# Sequence edits at the interface of a minibinder and an archaeal Lrp/AsnC regulator

Target, an Lrp/AsnC family transcriptional regulator from a Nitrososphaeria archaeon: MPVQAYVFIRALKGNANAVLRGVSRIKGVKSARMVTGRYDIVAFIEVESFEEIGKLVASRIHRVRGVQSTETAVVTT

Starting minibinder, 85 residues: SDDDEEKDRGRRFVFRLFKVMLKKLLKDPKITPEDRKIAEDLLAIVKRSLKSGEPIDEALFDEVEKKVAELFSRYPGYVIILRNN

Structure prediction before any mutation:
């Protein structure tokens, strides 16, 4: 039962490249890109359960140094 | 411990997600009476757990997660946005 999500990340000023590298290394993050606009990075996530998305977003992504805030769009399938 | 707090933070994020999902489903004109009852019961559990402020019990989380996943397998295609501050 795969869960897909897009995580939109705001990085602290001067931290976007470090956040990109840190987020890209997390298991379950399939890709991450620098973007323009309200957010600095968009990460695409694919995991096997809702519990895994909770750990990934609420804990792992937020523990990357320089992450200010996130917004997550979960797609049910 | 820090690991327990981290797990609970993740579970709370998921329960907040389930709350939004279930509220949206209850407004779906295609929901069956049987599935409406299931969604209402799950929503009550999720809301009570979040309001209590107590750590989410692992067995309760696993049961709710299983039931929500099963329910939404019958109603695919929802896109749910949740801010994690």
């Amino acid at each position: 039962m795969p869960v897909q999500a897009y995580v939109f990340i705001r990085a602290l000023k001067g931290n976007a490249n470090a956040v990109l590298r840190g987020v890209s290394r997390i298991k379950g993050v399939k890709s991450a890109r620098m973007v323009t606009g309200r957010y600095d990075i968009v990460a695409f996530i694919e995991v096997e359960s809702f519990e895994e998305i909770g750990k990934l977003v609420a804990s792992r992504i937020h523990r990357v140094r320089g992450v200010q805030s996130t917004e997550t769009a979960v797609v049910t399938t | 411990s820090d690991d327990d707090e981290e797990k609970d933070r993740g579970r709370r994020f998921v329960f907040r997600l389930f709350k939004v999902m279930l509220k949206k489903l209850l407004k779906d004109p295609k929901i069956t009476p049987e599935d409406r009852k299931i969604a209402e019961d799950l929503l009550a559990i999720v809301k009570r757990s979040l309001k209590s402020g107590e750590p989410i019990d692992e067995a309760l989380f696993d049961e709710v997660e299983k039931k929500v996943a099963e329910l939404f397998s019958r109603y695919p295609g929802y896109v749910i946005i949740l801010r994690n501050n």

The site on the target combines a helical face, from Phe50 to Arg63, with a strand edge, from Gln68 to Thr76. The binder pairs its C-terminal strand with that edge and sets its first and third helices around target Phe50 and Glu51. All structures and effects of edits are inferred from computational predictions, not measured.

Each mutant is built on and compared with the incumbent, the best design up to that point. Residues belong to the binder unless marked as the target's.

## The ends of the strand and the neighboring helices

In G53P/E65L/N84Y, the original Gly53 is a loop residue with no stable target contact. Glu65 hydrogen-bonds to the backbone of target Phe50 and Glu51, while Asn84 touches target Val57 and hydrogen-bonds to target His62. The mutant is computed to be strongly unfavorable. No reliable binding mode emerges, possibly because leucine cannot form the glutamate's hydrogen bonds or because proline strains the loop.

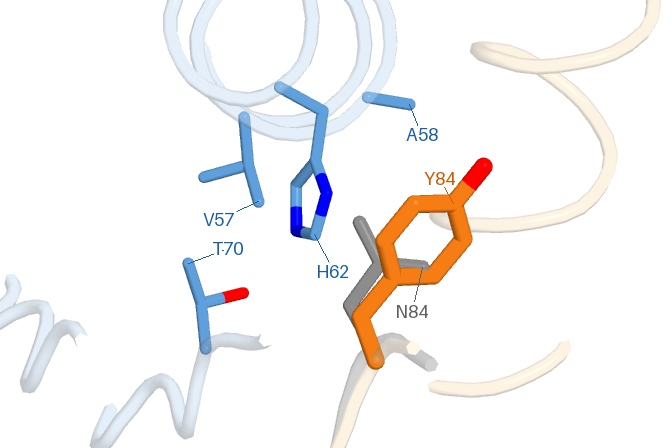
N84Y beside target Val57, Ala58, His62 and Thr70, with the old side chain gray, the new one orange and target residues blue. These views use one predicted model apiece and draw its polar contacts as dashes; the discussion ignores those that don't recur across predictions.

N84Y alone replaces the same asparagine, whose backbone also pairs with target Thr70. The edit is computed to be about neutral, and the starting design remains the incumbent. Tyrosine keeps the pairing and lies against target Val57, Ala58 and His62, apparently trading a hydrogen bond for packing of similar value. This points to G53P, E65L or both for the preceding loss.

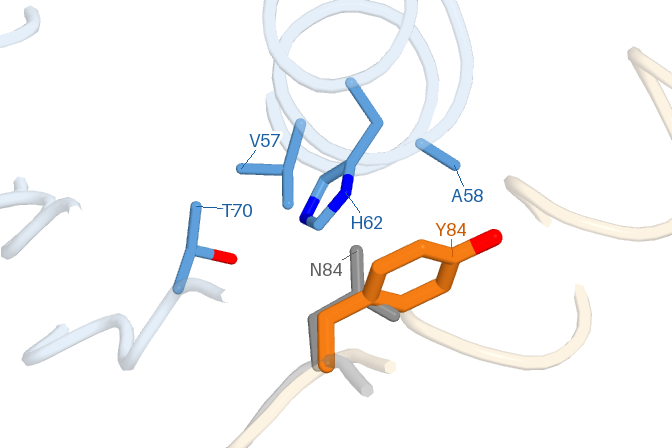
N84Y with target Val57, Ala58, His62 and Thr70.

S73K changes a third-helix serine that has no persistent partner on the target. It is computed to be favorable and is carried forward. Lysine reaches target Met1, and Gly77 gains a backbone hydrogen bond to target Thr76, although Asn84 leaves target Val57. The longer side chain probably helps secure this end of the interface.

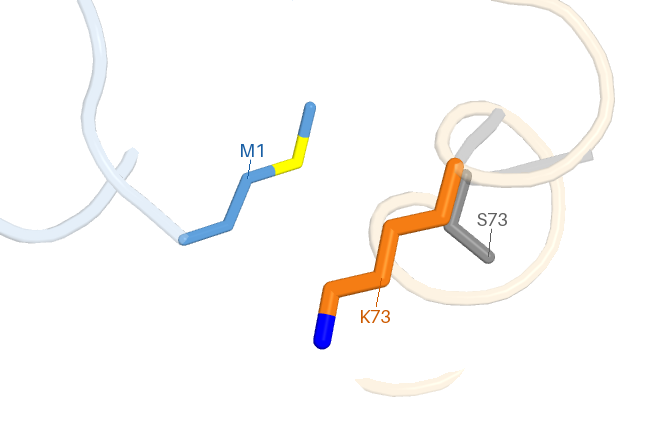
S73K with target Met1.

E6D/R9L/A69V alters Glu6, which meets target Ser59 and forms a salt bridge with target Arg63, along with Arg9 on target Ala58 and Ala69 on target Met1. The combination is computed to be unfavorable. Asp6 and Leu9 retain those partners, while Val69 shifts to target Phe50. These contacts offer no clear explanation.

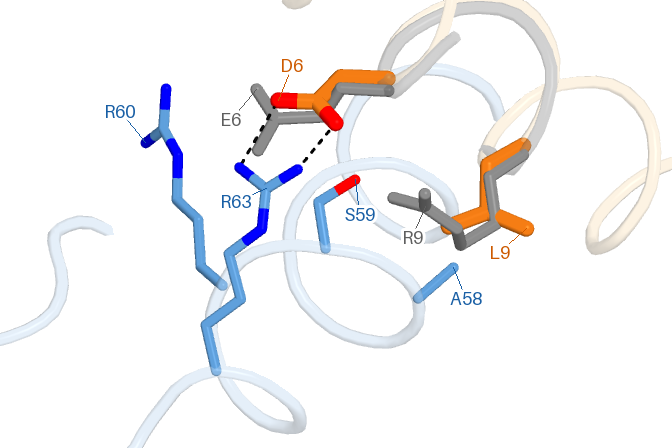
E6D and R9L with target Ala58, Ser59, Arg60 and Arg63.

F13M/L82Q/N84S replaces the ring resting on target Val57, Ala58 and Thr72, a leucine paired by its backbone with target Thr72, and the asparagine bonded to target His62. The result is computed to be highly unfavorable. Strand pairing persists, but Met13 misses target Ala58, Ser84 loses target His62, and Arg83 approaches the like-charged target Arg38. Poorer side-chain fit and repulsion may both contribute.

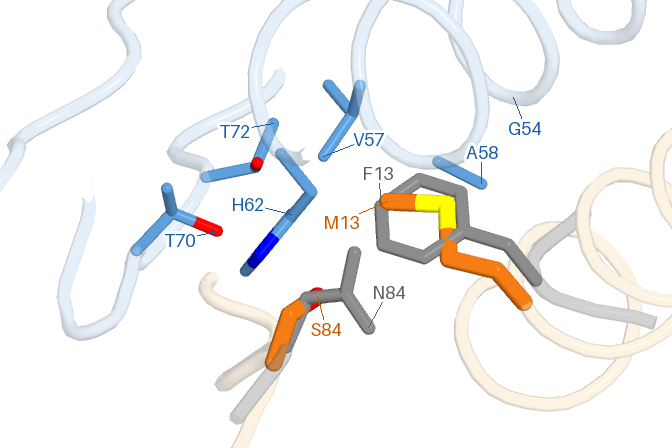
N84S and F13M with target Val57, Ala58, His62, Thr70 and Thr72.

## Around target Phe50, Glu51 and Glu71

In D62K/I81T/N84Y, the outgoing Asp62 sits near the similarly negative target Glu51, Ile81 covers target Glu71 and Ala73, and Asn84 bonds to target His62. This mutant is computed to be favorable, and all three edits join the incumbent. Lys62 forms a salt bridge with target Glu51, Thr81 adds a hydrogen bond to target Glu71, and Tyr84 rests on target Ala58 and His62. Some contacts with target Thr76 and Thr77 lapse. Since N84Y was neutral earlier, better pairing with the target's glutamates is the likelier source of the gain, though neither responsible candidate is tested alone.

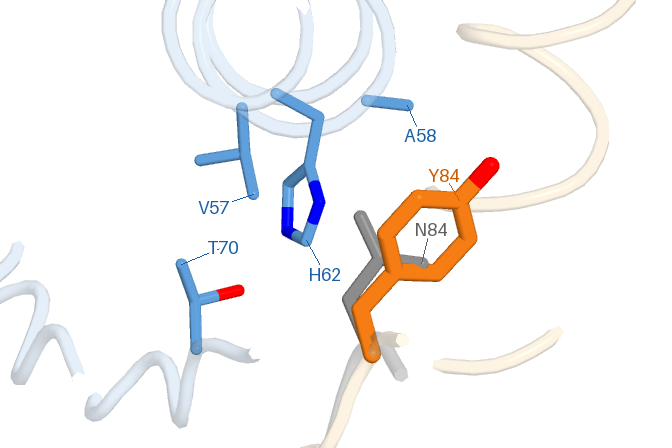
N84Y alongside target Val57, Ala58, His62 and Thr70.

L17A/F18Y/F61W edits Leu17, which touches target Phe50 and Val74, Phe18 on target Phe50, and Phe61 on target Glu51. It is computed to be very unfavorable, and the binder cannot be placed with confidence. Shrinking one side chain while enlarging two others may disrupt the nonpolar cluster around target Phe50.

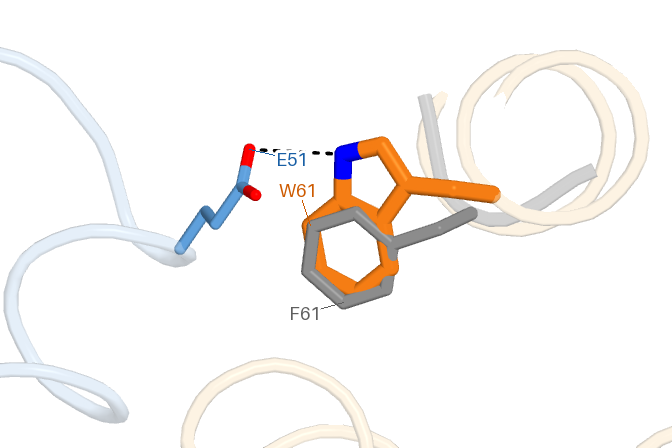
F61W with target Glu51.

F61Y/E65D/T81F changes Phe61 beside target Glu51, Glu65 at the adjoining target backbone, and Thr81, bonded to target Glu71. Together the edits are computed to be strongly unfavorable. Tyr61 and Phe81 preserve the packing, but the hydrogen bonds from positions 65 and 81 disappear, as do the Lys62 salt bridge and first-helix contact with target Ala58. Aspartate may be too short to reach the target backbone.

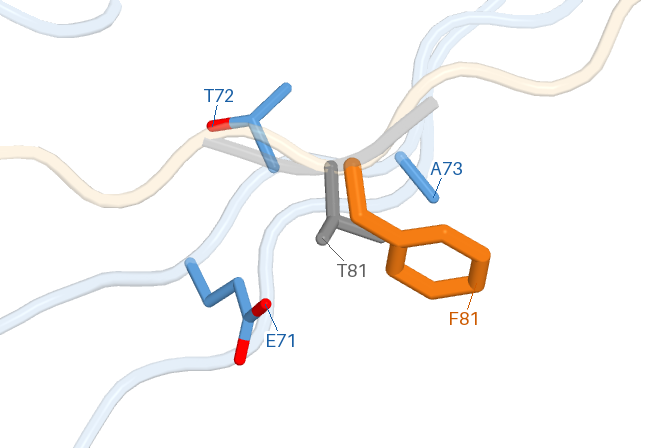
T81F with target Glu71, Thr72 and Ala73.

R11Y/V20L/A59G replaces an arginine salt-bridged to target Glu51 and two helical residues with no lasting target contact. The mutant is computed to be favorable and becomes the incumbent. Tyr11 lies against target Glu51, while Leu20 and Gly59 stay off the interface. Pro76 regains target Thr77 and Tyr78 restores its pairing with target Thr76, although Thr81 loses its hydrogen bond and Arg9 leaves target Ala58. Lys62 may make a second positive charge dispensable here, but changes within the binder's fold could also account for the gain.

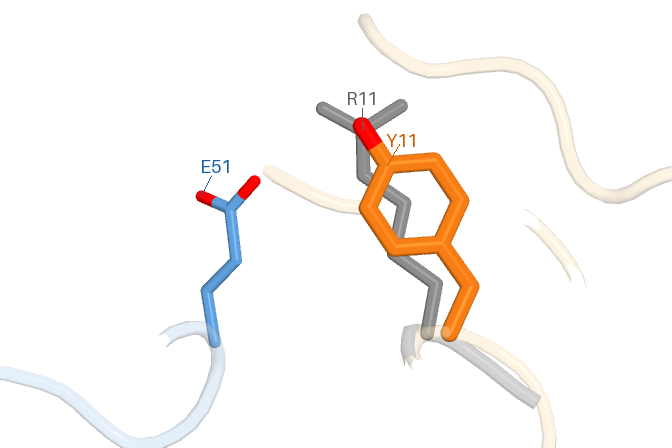
R11Y with target Glu51.

## The strand edge and the helical face

Y75T/V79T/I80T places threonine at Tyr75, which grazes target Thr76, at Val79, loosely beside target Ala73 to Val75, and at Ile80, backbone-paired with target Val74. The effect is computed to be very unfavorable. Thr80 keeps the pairing and Thr79 stays marginal, but Thr75 disengages. Phe13 also loses target Thr72, and Leu17 loses target Phe50, suggesting that the replaced side chains help position the first helix.

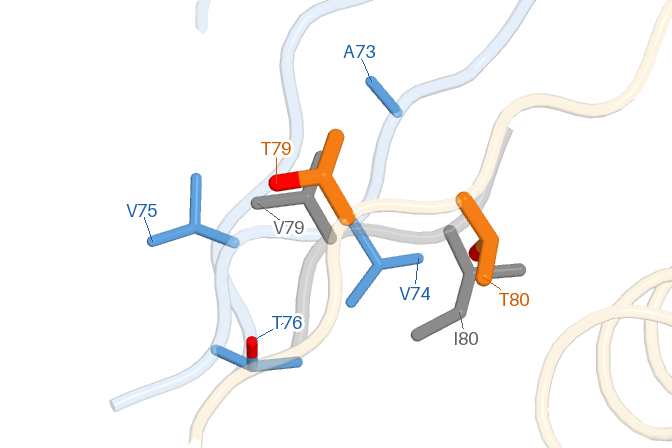
I80T and V79T with target Ala73, Val74, Val75 and Thr76.

E6D/E65F/Y84H involves Glu6 at target Ser59 and Arg63, Glu65 at the backbone of target Phe50 and Glu51, and Tyr84 on target Ala58 and His62. It is computed to be highly unfavorable, with no dependable model of the complex. Phenylalanine's lack of a hydrogen-bonding group at position 65 is one plausible cause.

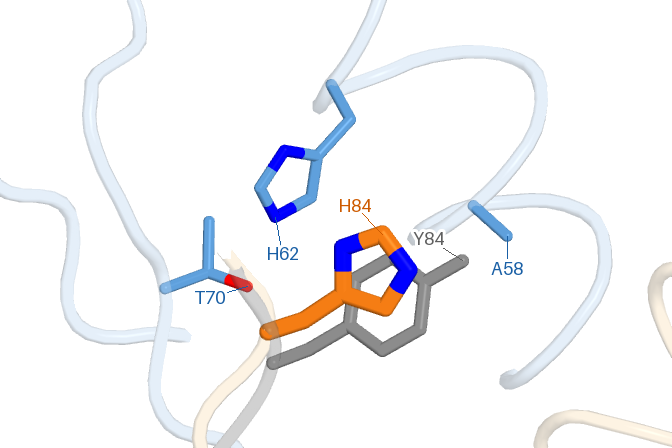
Y84H with target Ala58, His62 and Thr70.

Before F13Y/A69V/F72Q, Phe13 sits against target Gly54, Val57 and Thr72, Ala69 brushes target Phe50, and Phe72 rests on target Thr76. The mutant is computed to be strongly unfavorable. Tyr13 hydrogen-bonds to target Thr72, Val69 meets target Phe50, and Tyr11 and Thr81 gain hydrogen bonds. However, Gln72 makes only glancing contact, and Leu17, Lys73 and Pro76 lose target Phe50, Met1 and Thr77, respectively. The added polar contacts apparently cannot repay the lost packing.

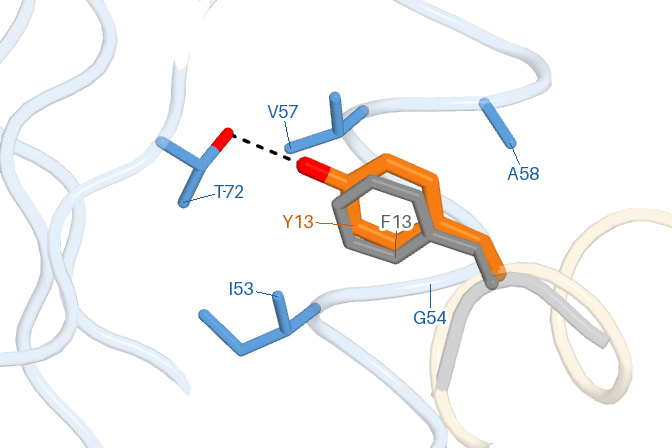
F13Y with target Ile53, Gly54, Val57, Ala58 and Thr72.

F13H/E65L/V79F exchanges the ring on target Val57, the glutamate bonded to the target backbone, and the valine skimming the target strand. This set is computed to be very unfavorable, leaving the binder's placement uncertain. A polar ring in a largely nonpolar patch and a nonpolar side chain at a hydrogen-bonding site are both likely mismatches.

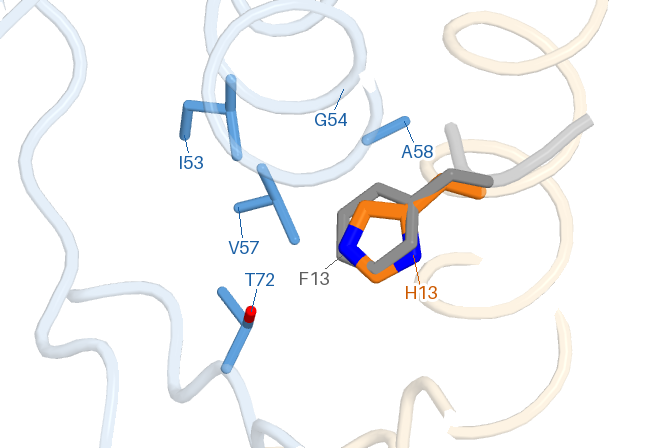
F13H with target Ile53, Gly54, Val57, Ala58 and Thr72.

E65R changes only Glu65, which leans on target Phe50 and bonds to the backbone there despite the nearby negative charge of target Glu51. The single edit is computed to be strongly unfavorable. No well-defined complex results. Backbone NH groups at the start of a helix suit a carboxylate, so glutamate probably caps this target helix in a way arginine cannot. A need for an acceptor with enough reach also fits the mutants carrying leucine, phenylalanine or aspartate here.

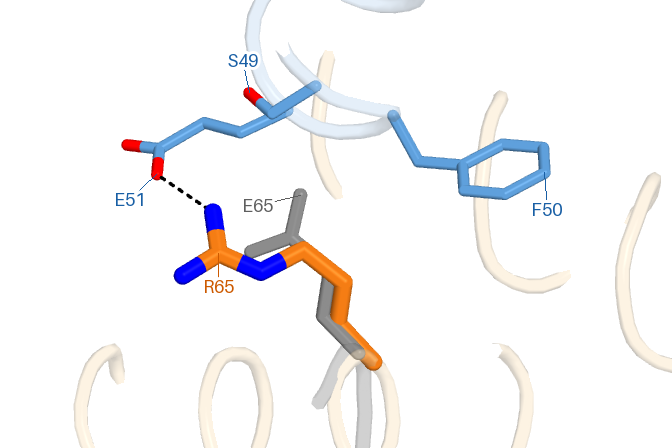
E65R with target Ser49, Phe50 and Glu51.

F18D/K62T/A69I alters Phe18 on target Phe50, Lys62 in its salt bridge with target Glu51, and Ala69 at the fringe of target Phe50. The outcome is computed to be highly unfavorable, and the binding geometry is unresolved. Charge in the nonpolar cluster, removal of the salt bridge and crowding at position 69 could each contribute.

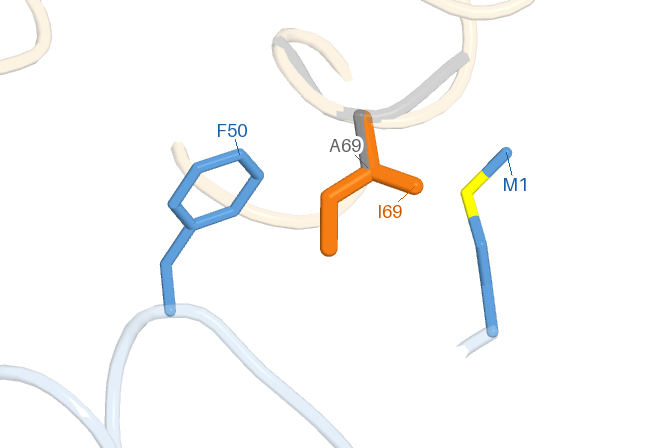
A69I overlaid on the incumbent's pose, with target Met1 and Phe50.

V79N replaces a strand valine in only light contact with target Ala73, Val74 and Val75. It is computed to be unfavorable. Asn79 just reaches target Thr76, and Tyr78 no longer packs against that residue. Asparagine's lower preference for strands may loosen this segment; threonine and phenylalanine suit strands better, but accompanying edits obscure their effects here.

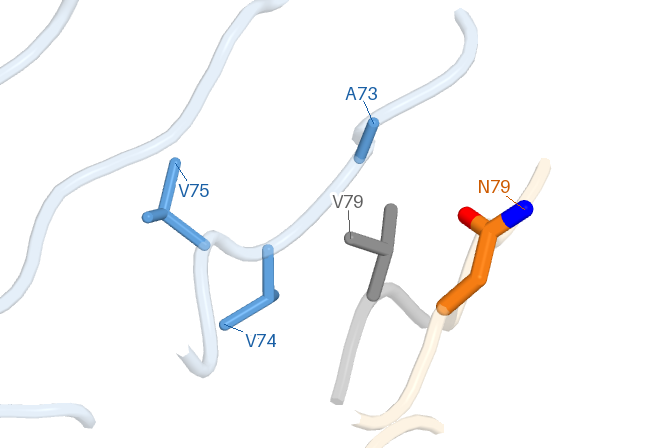
V79N with target Ala73, Val74 and Val75.

E6G/F13A/K73V affects Glu6 at target Ser59 and Arg63, Phe13 on target Gly54, Val57 and Thr72, and Lys73 on target Met1. The mutant is computed to be very unfavorable. It has no trustworthy docked arrangement, perhaps because the smaller side chains withdraw contact from separate parts of the site at once.

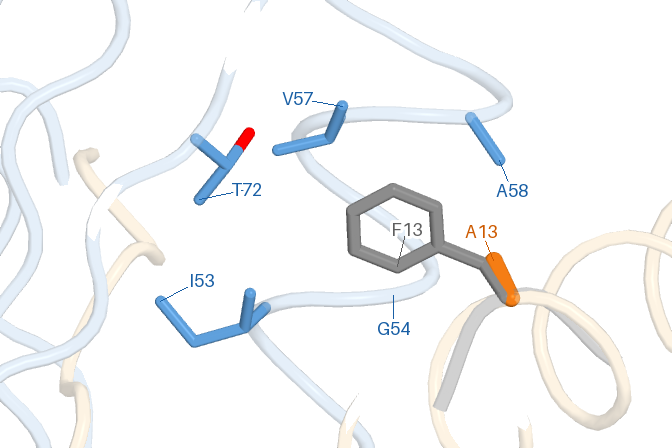
F13A overlaid on the incumbent's pose, with target Gly54, Val57, Ala58 and Thr72.

F13S/F18Y/M21L changes Phe13 beside target Val57, together with Phe18 and Met21, which both touch target Phe50. These first-helix edits are computed to be strongly unfavorable, and no new contacts can be assigned reliably. A smaller, more polar helix face probably matches the target's nonpolar surface poorly.

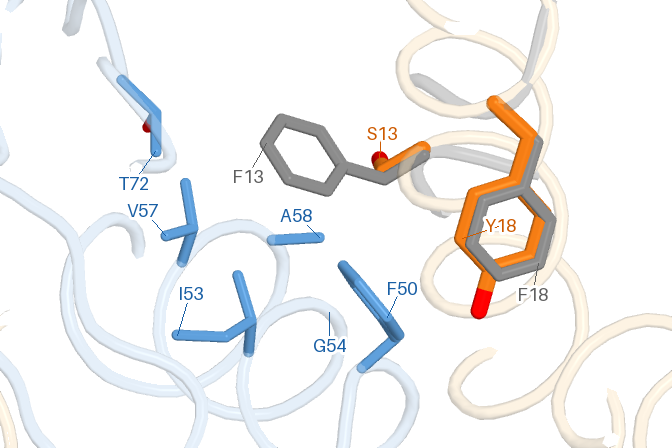
F13S and F18Y overlaid on the incumbent's pose, with target Phe50, Gly54, Val57 and Thr72.

E65R/Y84H/N85G replaces the glutamate at the target backbone, the tyrosine on target Ala58 and His62, and a terminal asparagine that grazes target His62, Gln68 and Ser69. The combination is computed to be highly unfavorable, again without a credible binding mode. E65R behaves this way alone and may suffice to explain the result.

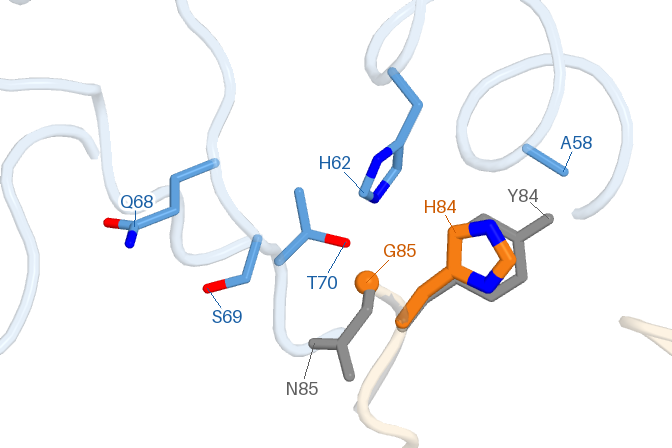
Y84H and N85G with target Ala58, His62, Gln68, Ser69 and Thr70.

## The whole interface

The best design carries R11Y/V20L/A59G/D62K/S73K/I81T/N84Y and is computed to be far more favorable than the start, with a confidently predicted interface.

Its sequence: SDDDEEKDRGYRFVFRLFKLMLKKLLKDPKITPEDRKIAEDLLAIVKRSLKSGEPIDEGLFKEVEKKVAELFKRYPGYVITLRYN

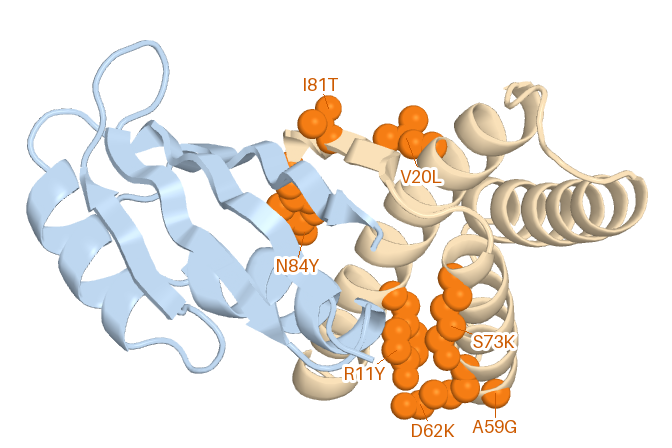
The final complex, with the target pale blue, the binder pale orange and side chains that differ from the start as orange spheres.

The predictions favor a binder that extends the target's sheet, using the backbone of residues 77, 78, 80, 82 and 84 to pair with target Thr76, Val74, Thr72 and Thr70. Beside that strand they favor a nonpolar helix face, with Phe13 over target Gly54, Val57 and Thr72, and Val14, Leu17, Phe18 and Met21 around target Phe50. Glutamate at 65, bonded to the start of the target helix, has the clearest single-edit support.

At the rim, lysine at 73 is favored next to target Met1. Lysine at 62 and tyrosine at 11 beside target Glu51, and threonine at 81 beside target Glu71, are supported only as parts of combined edits. Position 84 accepts asparagine or tyrosine.

The predictions disfavor replacing Glu65, even with a charge that seems to complement target Glu51, and prefer valine to asparagine at 79. Combined edits also caution against smaller or more polar residues in the nonpolar cluster, and against larger ones at 69. Intact strand pairing and extra hydrogen bonds do not ensure better predicted binding when the surrounding packing is lost.